# A nanobody against a DUF1330 domain

A methionine on a helix marks the binding site on this DUF1330 domain-containing protein from Cellvibrionaceae, with neighbouring strands and loops completing the surface. The binder is a nanobody (VHH). Nothing here comes from measurement: every structure and every effect is predicted.

Target sequence: MRSYIHVDVNIKDMERFKEYAARIPEIIEKHGGRYIVKGAEPKVIRSSDRIPQYVVVIEFPSVENADNFIKERESFGLTELFNQSTEGRILSVEGCI

Starting nanobody: QVQLVESGGGLVQAGGSLRLSCAASGFTIRNGIMYWYRQAPGKEREWVAAISGGNGYTRYADSVKGRFTISRDNAKNTVYLQMNSLKPEDTAVYYCNVLLFLRGGGFASYWGQGTQVTVSA

The predicted pose of the binder on its target:
Amino acid sequence: MRSYIHVDVNIKDMERFKEYAARIPEIIEKHGGRYIVKGAEPKVIRSSDRIPQYVVVIEFPSVENADNFIKERESFGLTELFNQSTEGRILSVEGCI
Amino acid sequence: QVQLVESGGGLVQAGGSLRLSCAASGFTIRNGIMYWYRQAPGKEREWVAAISGGNGYTRYADSVKGRFTISRDNAKNTVYLQMNSLKPEDTAVYYCNVLLFLRGGGFASYWGQGTQVTVSA
Repeated sequence: MRSYIHVDVNIKDMERFKEYAARIPEIIEKHGGRYIVKGAEPKVIRSSDRIPQYVVVIEFPSVENADNFIKERESFGLTELFNQSTEGRILSVEGCI
Repeated sequence: QVQLVESGGGLVQAGGSLRLSCAASGFTIRNGIMYWYRQAPGKEREWVAAISGGNGYTRYADSVKGRFTISRDNAKNTVYLQMNSLKPEDTAVYYCNVLLFLRGGGFASYWGQGTQVTVSA
């Protein structure tokens, strides 16, 4: 079963977010991940809470690959850089096909 | 050609107010995120405020919440920073910035030249 990392954010500090965005793709690729969604300004059909400015979905071959990606992301201090520059959430979800 | 031109800086006493303007050309401010940054002498440039081009969603750094308000006038293609209850520590060059989203999920950013704000005790 493939695994997916869903991110939706509002970007606060653009310079710190750009630093994060420049460093994260190498770690994604190392763990077999690929972007399948990178979309700005999503069309709102309905929302009962925060409306994100930017949505990312990253596909991984397995839950283990995704978990290893999260561990390495944390070990390089990228969690702090992301948290300081954005408001939003990161979810890990197993796929259904 | 993208350009951002700040104006409205100056000298003001502590407790006073000032309104900065950022006139944009070469793009429509609704198509990106508009920012104010500031840089005090000897310090790193820091984020102050942001307004989303689409829905007008605003965010502020903790140091300015409740005192500063970012706004826009889409017809004039202009973003504003209303600064109230100014403190000497607000003294800095204030920069306007835009983050434009590109096809394929990339982005580009552009800076103005800045406007000086000086807050005297």

Residues are numbered sequentially along each chain, without an antibody numbering scheme. Substitutions are always in the binder, and each design is compared with the parent sequence, the best one so far.

## CDR3 and its neighbours

The first design changes F to P at position 101 and F to L at position 107. F101 packs against target I11, A40 and Y54, and F107 against target F17 and K18. The result is a large loss in predicted affinity, with no reliable pose. Both aromatic rings are gone and proline constrains the backbone, so either substitution could be responsible.

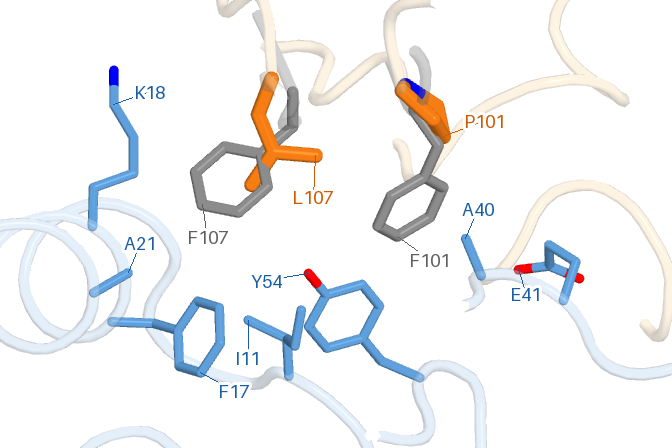
Proline 101 and leucine 107 overlaid on the parent pose near target I11, F17 and Y54, with old side chains gray, new ones orange and target residues blue. Each close-up shows one of several predicted models, with close polar atoms joined by dashes; a bond that most other predictions lack is treated as absent in the text.

Next come G to Y at position 105 and S to W at position 109. The G105 backbone hydrogen-bonds to target Y54, while S109 touches target M14 and hydrogen-bonds to target K18. Carrying these, the binder is predicted to bind far worse than the parent sequence. Its placement is uncertain, perhaps because large rings crowd the space that small residues occupied.

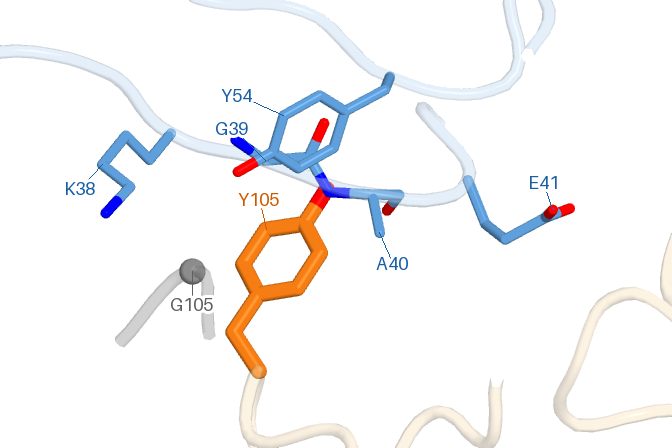
Tyrosine 105 overlaid on the parent pose near target K38, A40 and Y54.

Another design pairs Y to S at position 57 with F to Q at position 107. Y57 rests on target N10 and hydrogen-bonds to target E87, while F107 lies against the helix. This binder is expected to bind much more weakly. No dependable pose emerges, and the loss of aromatic surface is a plausible cause.

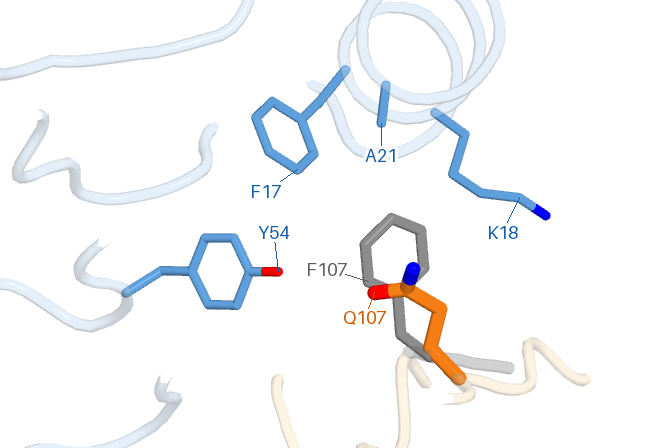
Glutamine 107 overlaid on the parent pose near target F17, K18 and A21.

G to Q at position 54 accompanies F to V at position 101 and G to L at position 105. Binder G54 only grazes target E41, while the other two contact target Y54. Predicted affinity falls sharply, and the pose is unresolved. Replacing glycines may restrict the loops, but the substitutions cannot be judged separately.

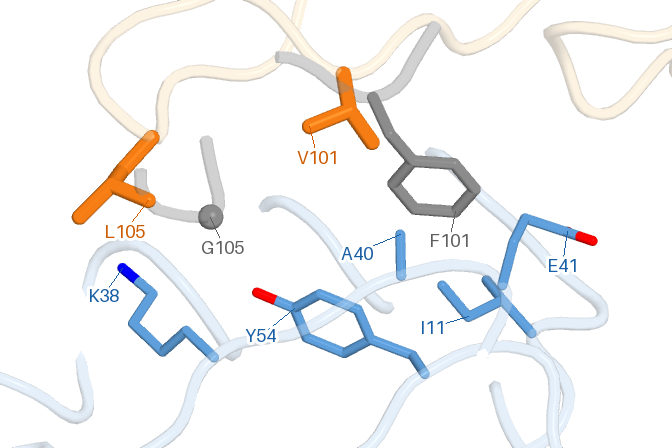
Valine 101 and leucine 105 overlaid on the parent pose near target I11, A40 and Y54.

L to Y at position 99 alters a side chain that packs against target M14. With it, the binder is modelled to bind far worse. There is no trustworthy pose, but this lone substitution suggests that a long ring with a polar tip fits poorly beside the methionine.

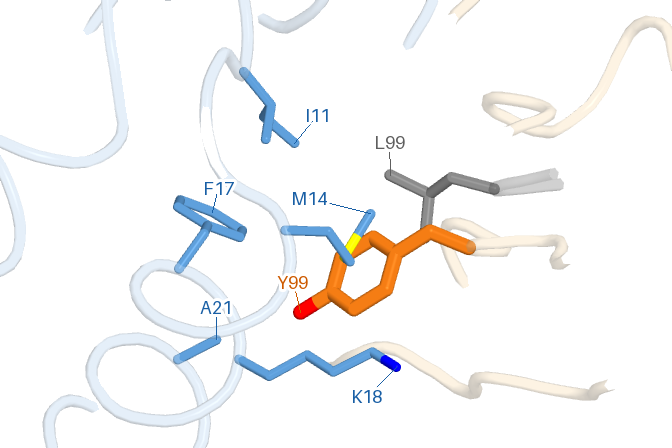
Tyrosine 99 with target I11, M14 and F17.

The next design combines G to S at position 54, G to A at position 105 and F to L at position 107. These residues respectively brush target E41, bond to target Y54 and pack against the helix. Predicted binding is much weaker, with no settled pose. Leucine may cover the helix less well than phenylalanine, though the glycine substitutions could also matter.

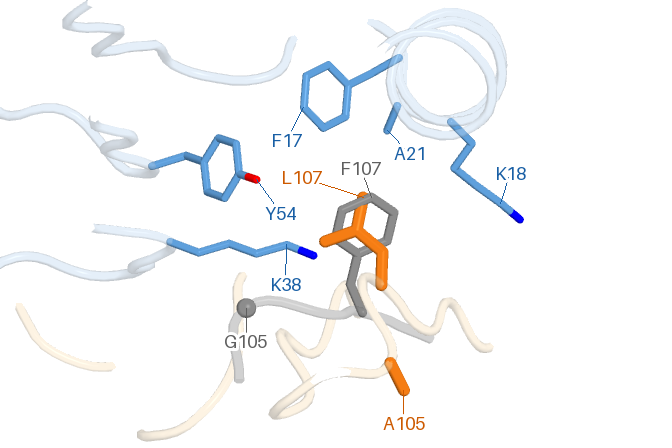
Leucine 107 and alanine 105 with target F17, K18 and Y54.

L to I at position 99 keeps the size of the residue touching target M14 but moves its branch point. The variant loses predicted affinity and cannot be placed with confidence. Since the two residues are similarly hydrophobic, shape probably matters here.

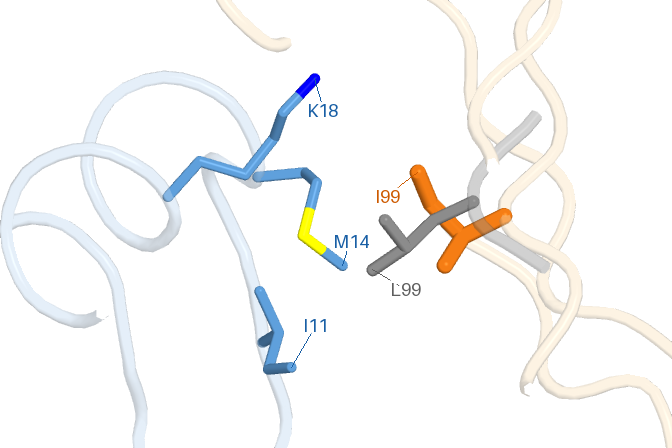
Isoleucine 99 with target I11, M14 and K18.

F to V at position 101 and G to V at position 105 replace residues that both contact target Y54. Carrying them, the binder is computed to bind far worse, without a reliable pose. Valine may be too short at 101 or too restrictive at 105.

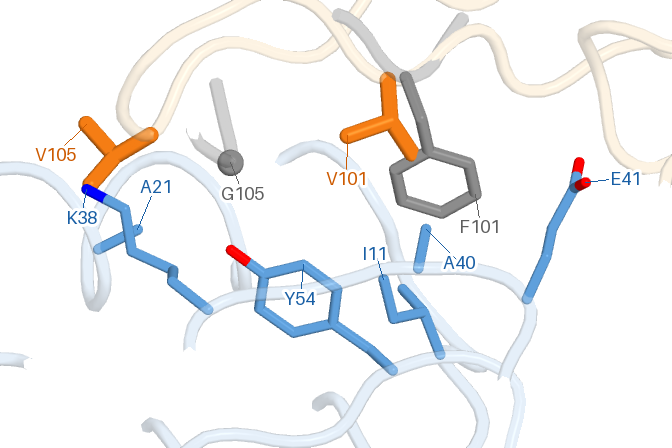
Valines 101 and 105 with target I11, A40 and Y54.

Y to I at position 35 joins F to L at position 101 and S to T at position 109. Binder Y35 hydrogen-bonds to the target I11 backbone and packs on target M14, F101 meets target I11, A40 and Y54, and S109 bonds to target K18. This binder is predicted to bind much more weakly. Its pose is uncertain, though isoleucine cannot supply the tyrosine's hydrogen bond, which may contribute.

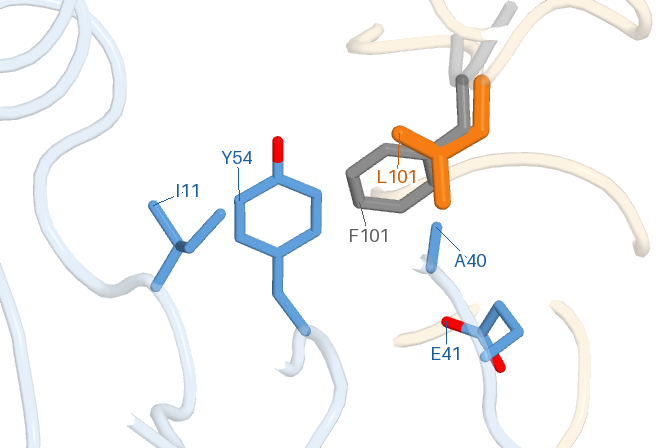
Leucine 101 overlaid on the parent pose near target I11, A40 and Y54.

N to T at position 97 changes a residue that only skims target M14. Predicted affinity rises, and this design becomes the parent sequence. T97 makes equally little contact, while binder S109 gains packing against target K18. The benefit may be indirect, through the way CDR3 sits.

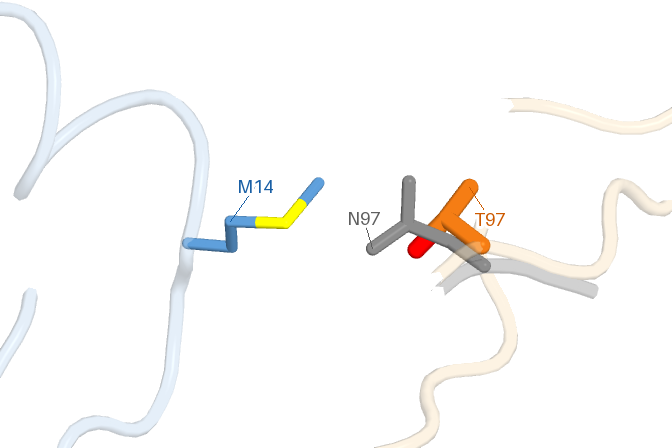
Threonine 97 beside target M14.

## CDR2 and the target's strands and loops

N to Y at position 55 comes with R to E at position 59 and F to I at position 101. N55 hardly reaches target I51, R59 touches target K12 and forms a salt bridge with target E87, and F101 packs on target I11, A40 and Y54. Carrying all three, the binder is predicted to bind better, and they pass into the parent sequence.

Y55 now lies along target E41, P42 and K43, its backbone hydrogen-bonding to E41. E59 forms a salt bridge with target K12 and hydrogen-bonds to target N10, although it sits near the like charge of target E87. I101 packs on target G39 and Y54. Elsewhere, binder Y57 gains a hydrogen bond to the target V44 backbone, while binder Y37 loses bonds to target D13 and E15. Wider loop coverage and the new charge pairing plausibly help, but no substitution earns the credit alone.

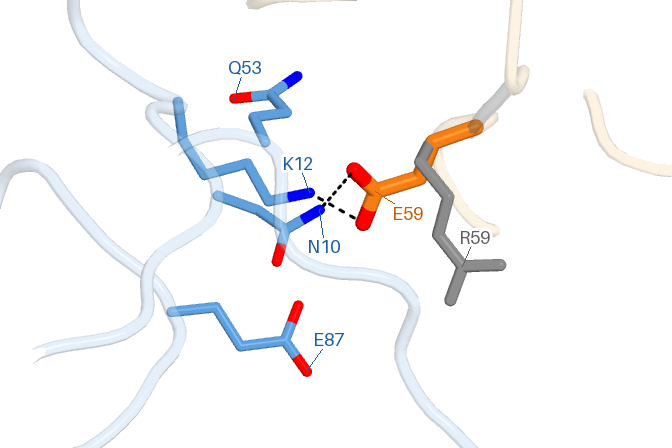
Glutamate 59, with the old binder overlaid on the new pose, near target N10, K12 and E87.

Y to R at position 55 is paired with S to N at position 109. Y55 covers the target's E41 to K43 stretch, while S109 packs on target M14 and K18 and hydrogen-bonds to target E15 and K18. This binder is expected to bind far more weakly. R55 only brushes target V44, and N109 keeps just the M14 contact, so the loss may arise at both sites.

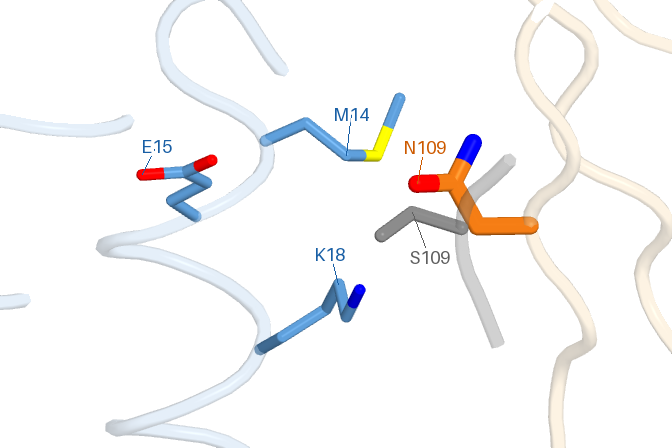
Asparagine 109 with target M14, E15 and K18.

## The flanks of CDR3

G to T at position 105 alters a residue that now only grazes target K38. Predicted affinity is about level, and the parent sequence keeps glycine. T105 packs against the target's P25, Y35 and K38. Glycine is evidently not essential in this background, and extra contact need not bring a gain.

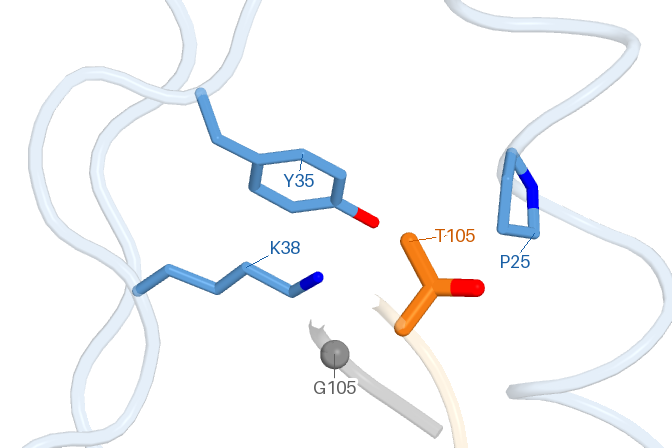
Threonine 105 with the target's P25, Y35 and K38.

T to N at position 97 restores the original residue, together with A to D at position 108. T97 packs on target M14, and A108 scarcely touches target K18. With this pair, the binder is predicted to bind far better, making it the new parent sequence.

N97 still packs on target M14, and D108 has no persistent target contact. Binder I33, Y35 and Y37 gain packing on target E41, Q53 and K12 respectively, while some contacts elsewhere disappear. These shifts do not clearly explain so large a gain. Aspartate might influence the loop's shape or the local charge, but it is never tested alone.

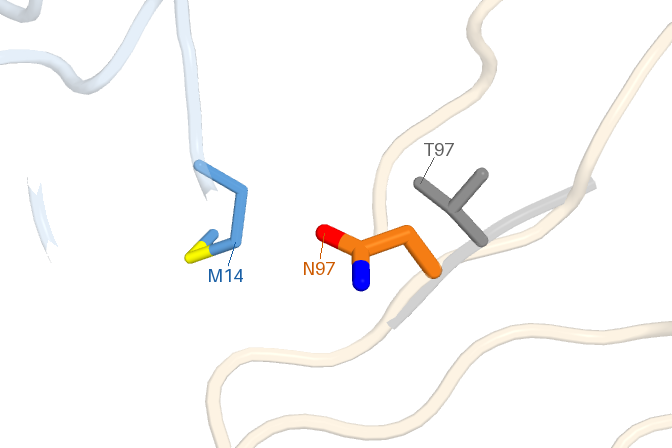
Asparagine 97 beside target M14.

## From CDR2 to the helix

Y to N at position 55, E to R at position 59 and I to F at position 101 all restore starting residues. In the parent sequence, Y55 covers the target loop, E59 pairs with target K12, and I101 packs on target A40, E41 and Y54. Predicted binding is much weaker. R59 regains its salt bridge with target E87 and F101 still packs, but N55 hardly touches target E41 and binder Y57 loses its bond to target V44. The result supports the replaced trio as a group.

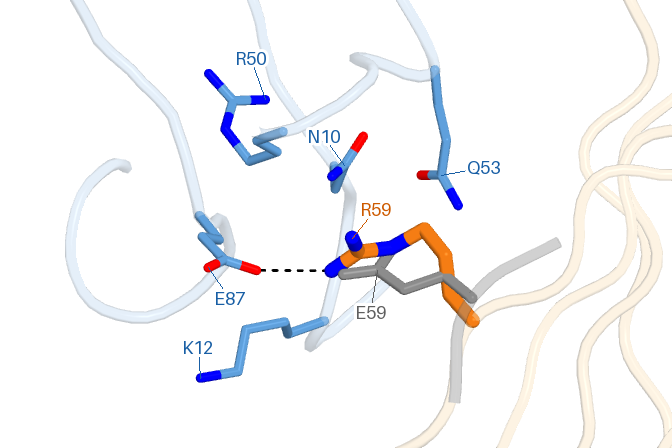
Arginine 59 with target N10, K12 and E87.

Another design changes S to R at position 52, Y to D at position 57 and G to W at position 105. S52 hydrogen-bonds to target E41, Y57 holds target V44 and I51, and G105 skims target K38. Predicted affinity drops steeply, and the pose shifts. R52 bonds to the target P52 backbone, D57 makes only marginal contact with target I51, and W105 finds no lasting partner. CDR2 probably loses its fit against the target loop.

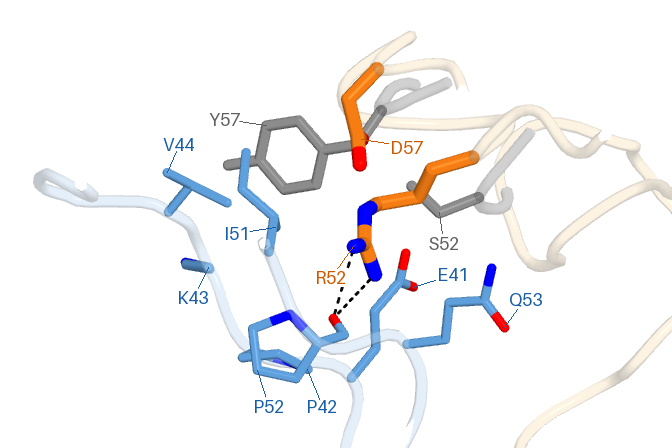
Arginine 52 and aspartate 57 with target E41, V44, I51 and P52.

Y to T at position 35 joins Y to E at position 55 and L to Y at position 99. Binder Y35 packs on target I11, M14 and Q53, Y55 lies over the target loop, and L99 meets target I11, M14, F17 and Y54. Carrying these, the binder is modelled to bind far worse, with no dependable pose. Tyrosine at 99 is already unfavorable alone in the starting sequence, and E55 may be repelled by target E41.

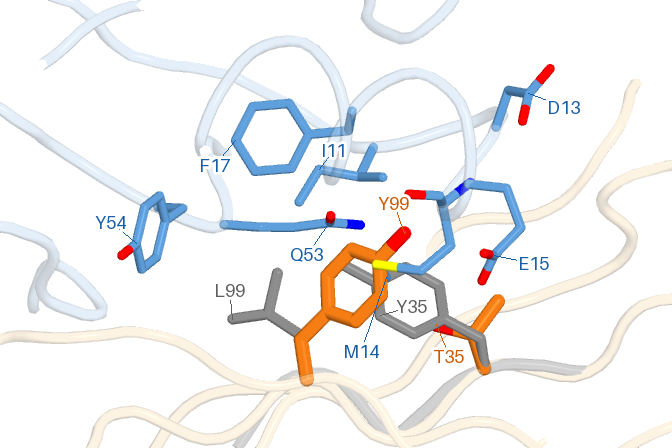
Tyrosine 99 and threonine 35 overlaid on the parent pose near target I11, M14 and Q53.

Y to L at position 35, Y to F at position 55 and L to I at position 99 revisit the same contacts, including the hydrogen bond from binder Y35 to target Q53. This binder is predicted to bind much more weakly. F55 retains the loop packing but loses the backbone bond to target E41. L35 only brushes target I11 and Q53, and I99 no longer reaches target F17 or Y54. Thinner packing at the centre is a likely cause.

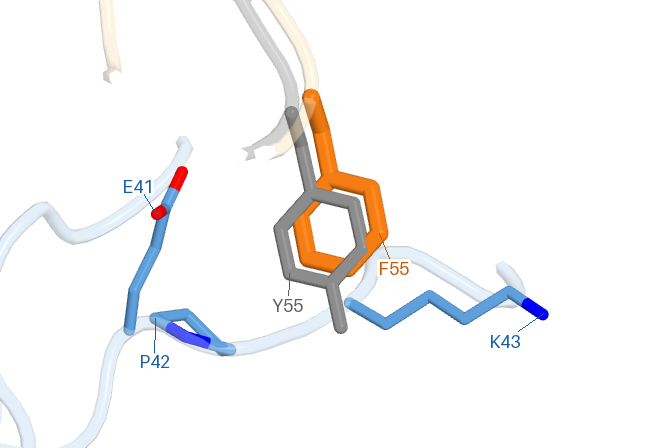
Phenylalanine 55 with target E41, P42 and K43.

F to K at position 107 replaces a ring that packs against target F17, K18, A21 and Y54. The variant shows a loss in predicted affinity. K107 keeps contact with target F17 and Y54 but not K18 or A21. A flexible, charged chain probably covers this largely hydrophobic patch less well, especially beside another lysine.

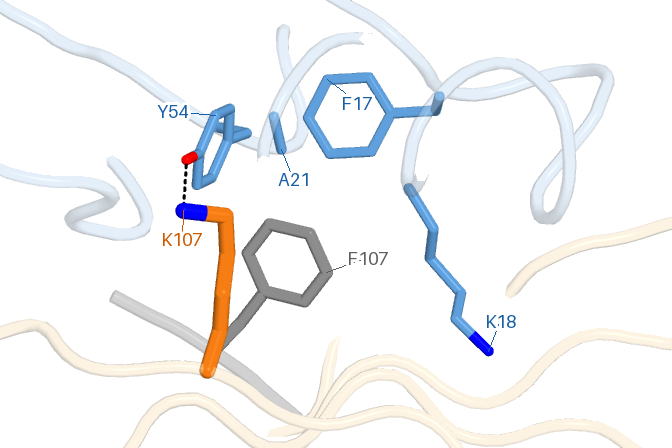
Lysine 107 with target F17, K18, A21 and Y54.

## The whole interface

The best design differs from the start by N to Y at position 55, R to E at position 59, F to I at position 101 and A to D at position 108. It is predicted to bind far better than the starting nanobody, and its interface is modelled with confidence.

Final sequence: QVQLVESGGGLVQAGGSLRLSCAASGFTIRNGIMYWYRQAPGKEREWVAAISGGYGYTEYADSVKGRFTISRDNAKNTVYLQMNSLKPEDTAVYYCNVLLILRGGGFDSYWGQGTQVTVSA

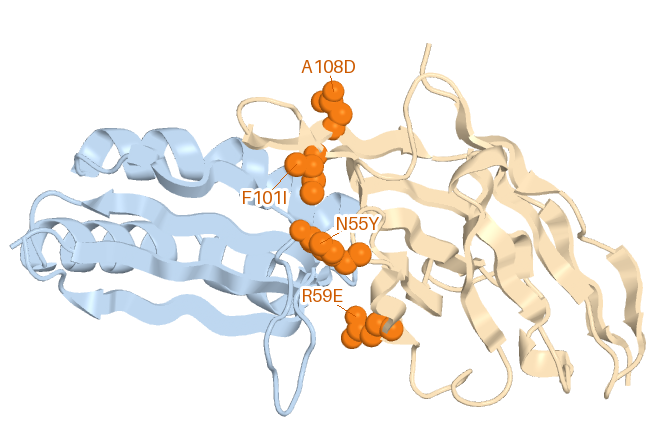
The final complex, with the target pale blue, the binder pale orange and the side chains that differ from the start as orange spheres.

The predictions favor close hydrophobic packing on target I11, M14, F17 and Y54, shared among the binder's tyrosine at 35, leucine at 99 and phenylalanine at 107. The evidence is most direct at 99 and 107, where lone substitutions lower predicted affinity. Binder framework residues Y37, W47 and W111 border this centre in the model.

Along the target's E41 to V44 stretch, the predictions favor binder tyrosines at 55 and 57 and a small hydrogen-bonding serine at 52. Glutamate at 59, facing target K12, and isoleucine at 101 are supported as a set with tyrosine 55. Aspartate at 108 is favored alongside asparagine at 97, for reasons that remain unclear.

The predictions argue against tyrosine or isoleucine at binder position 99 and lysine at 107. With less certainty, since these occur only in combinations, they also disfavor losing the rings at 35, 55 and 57 or replacing serine at 109. Position 105 accepts threonine but offers no predicted gain.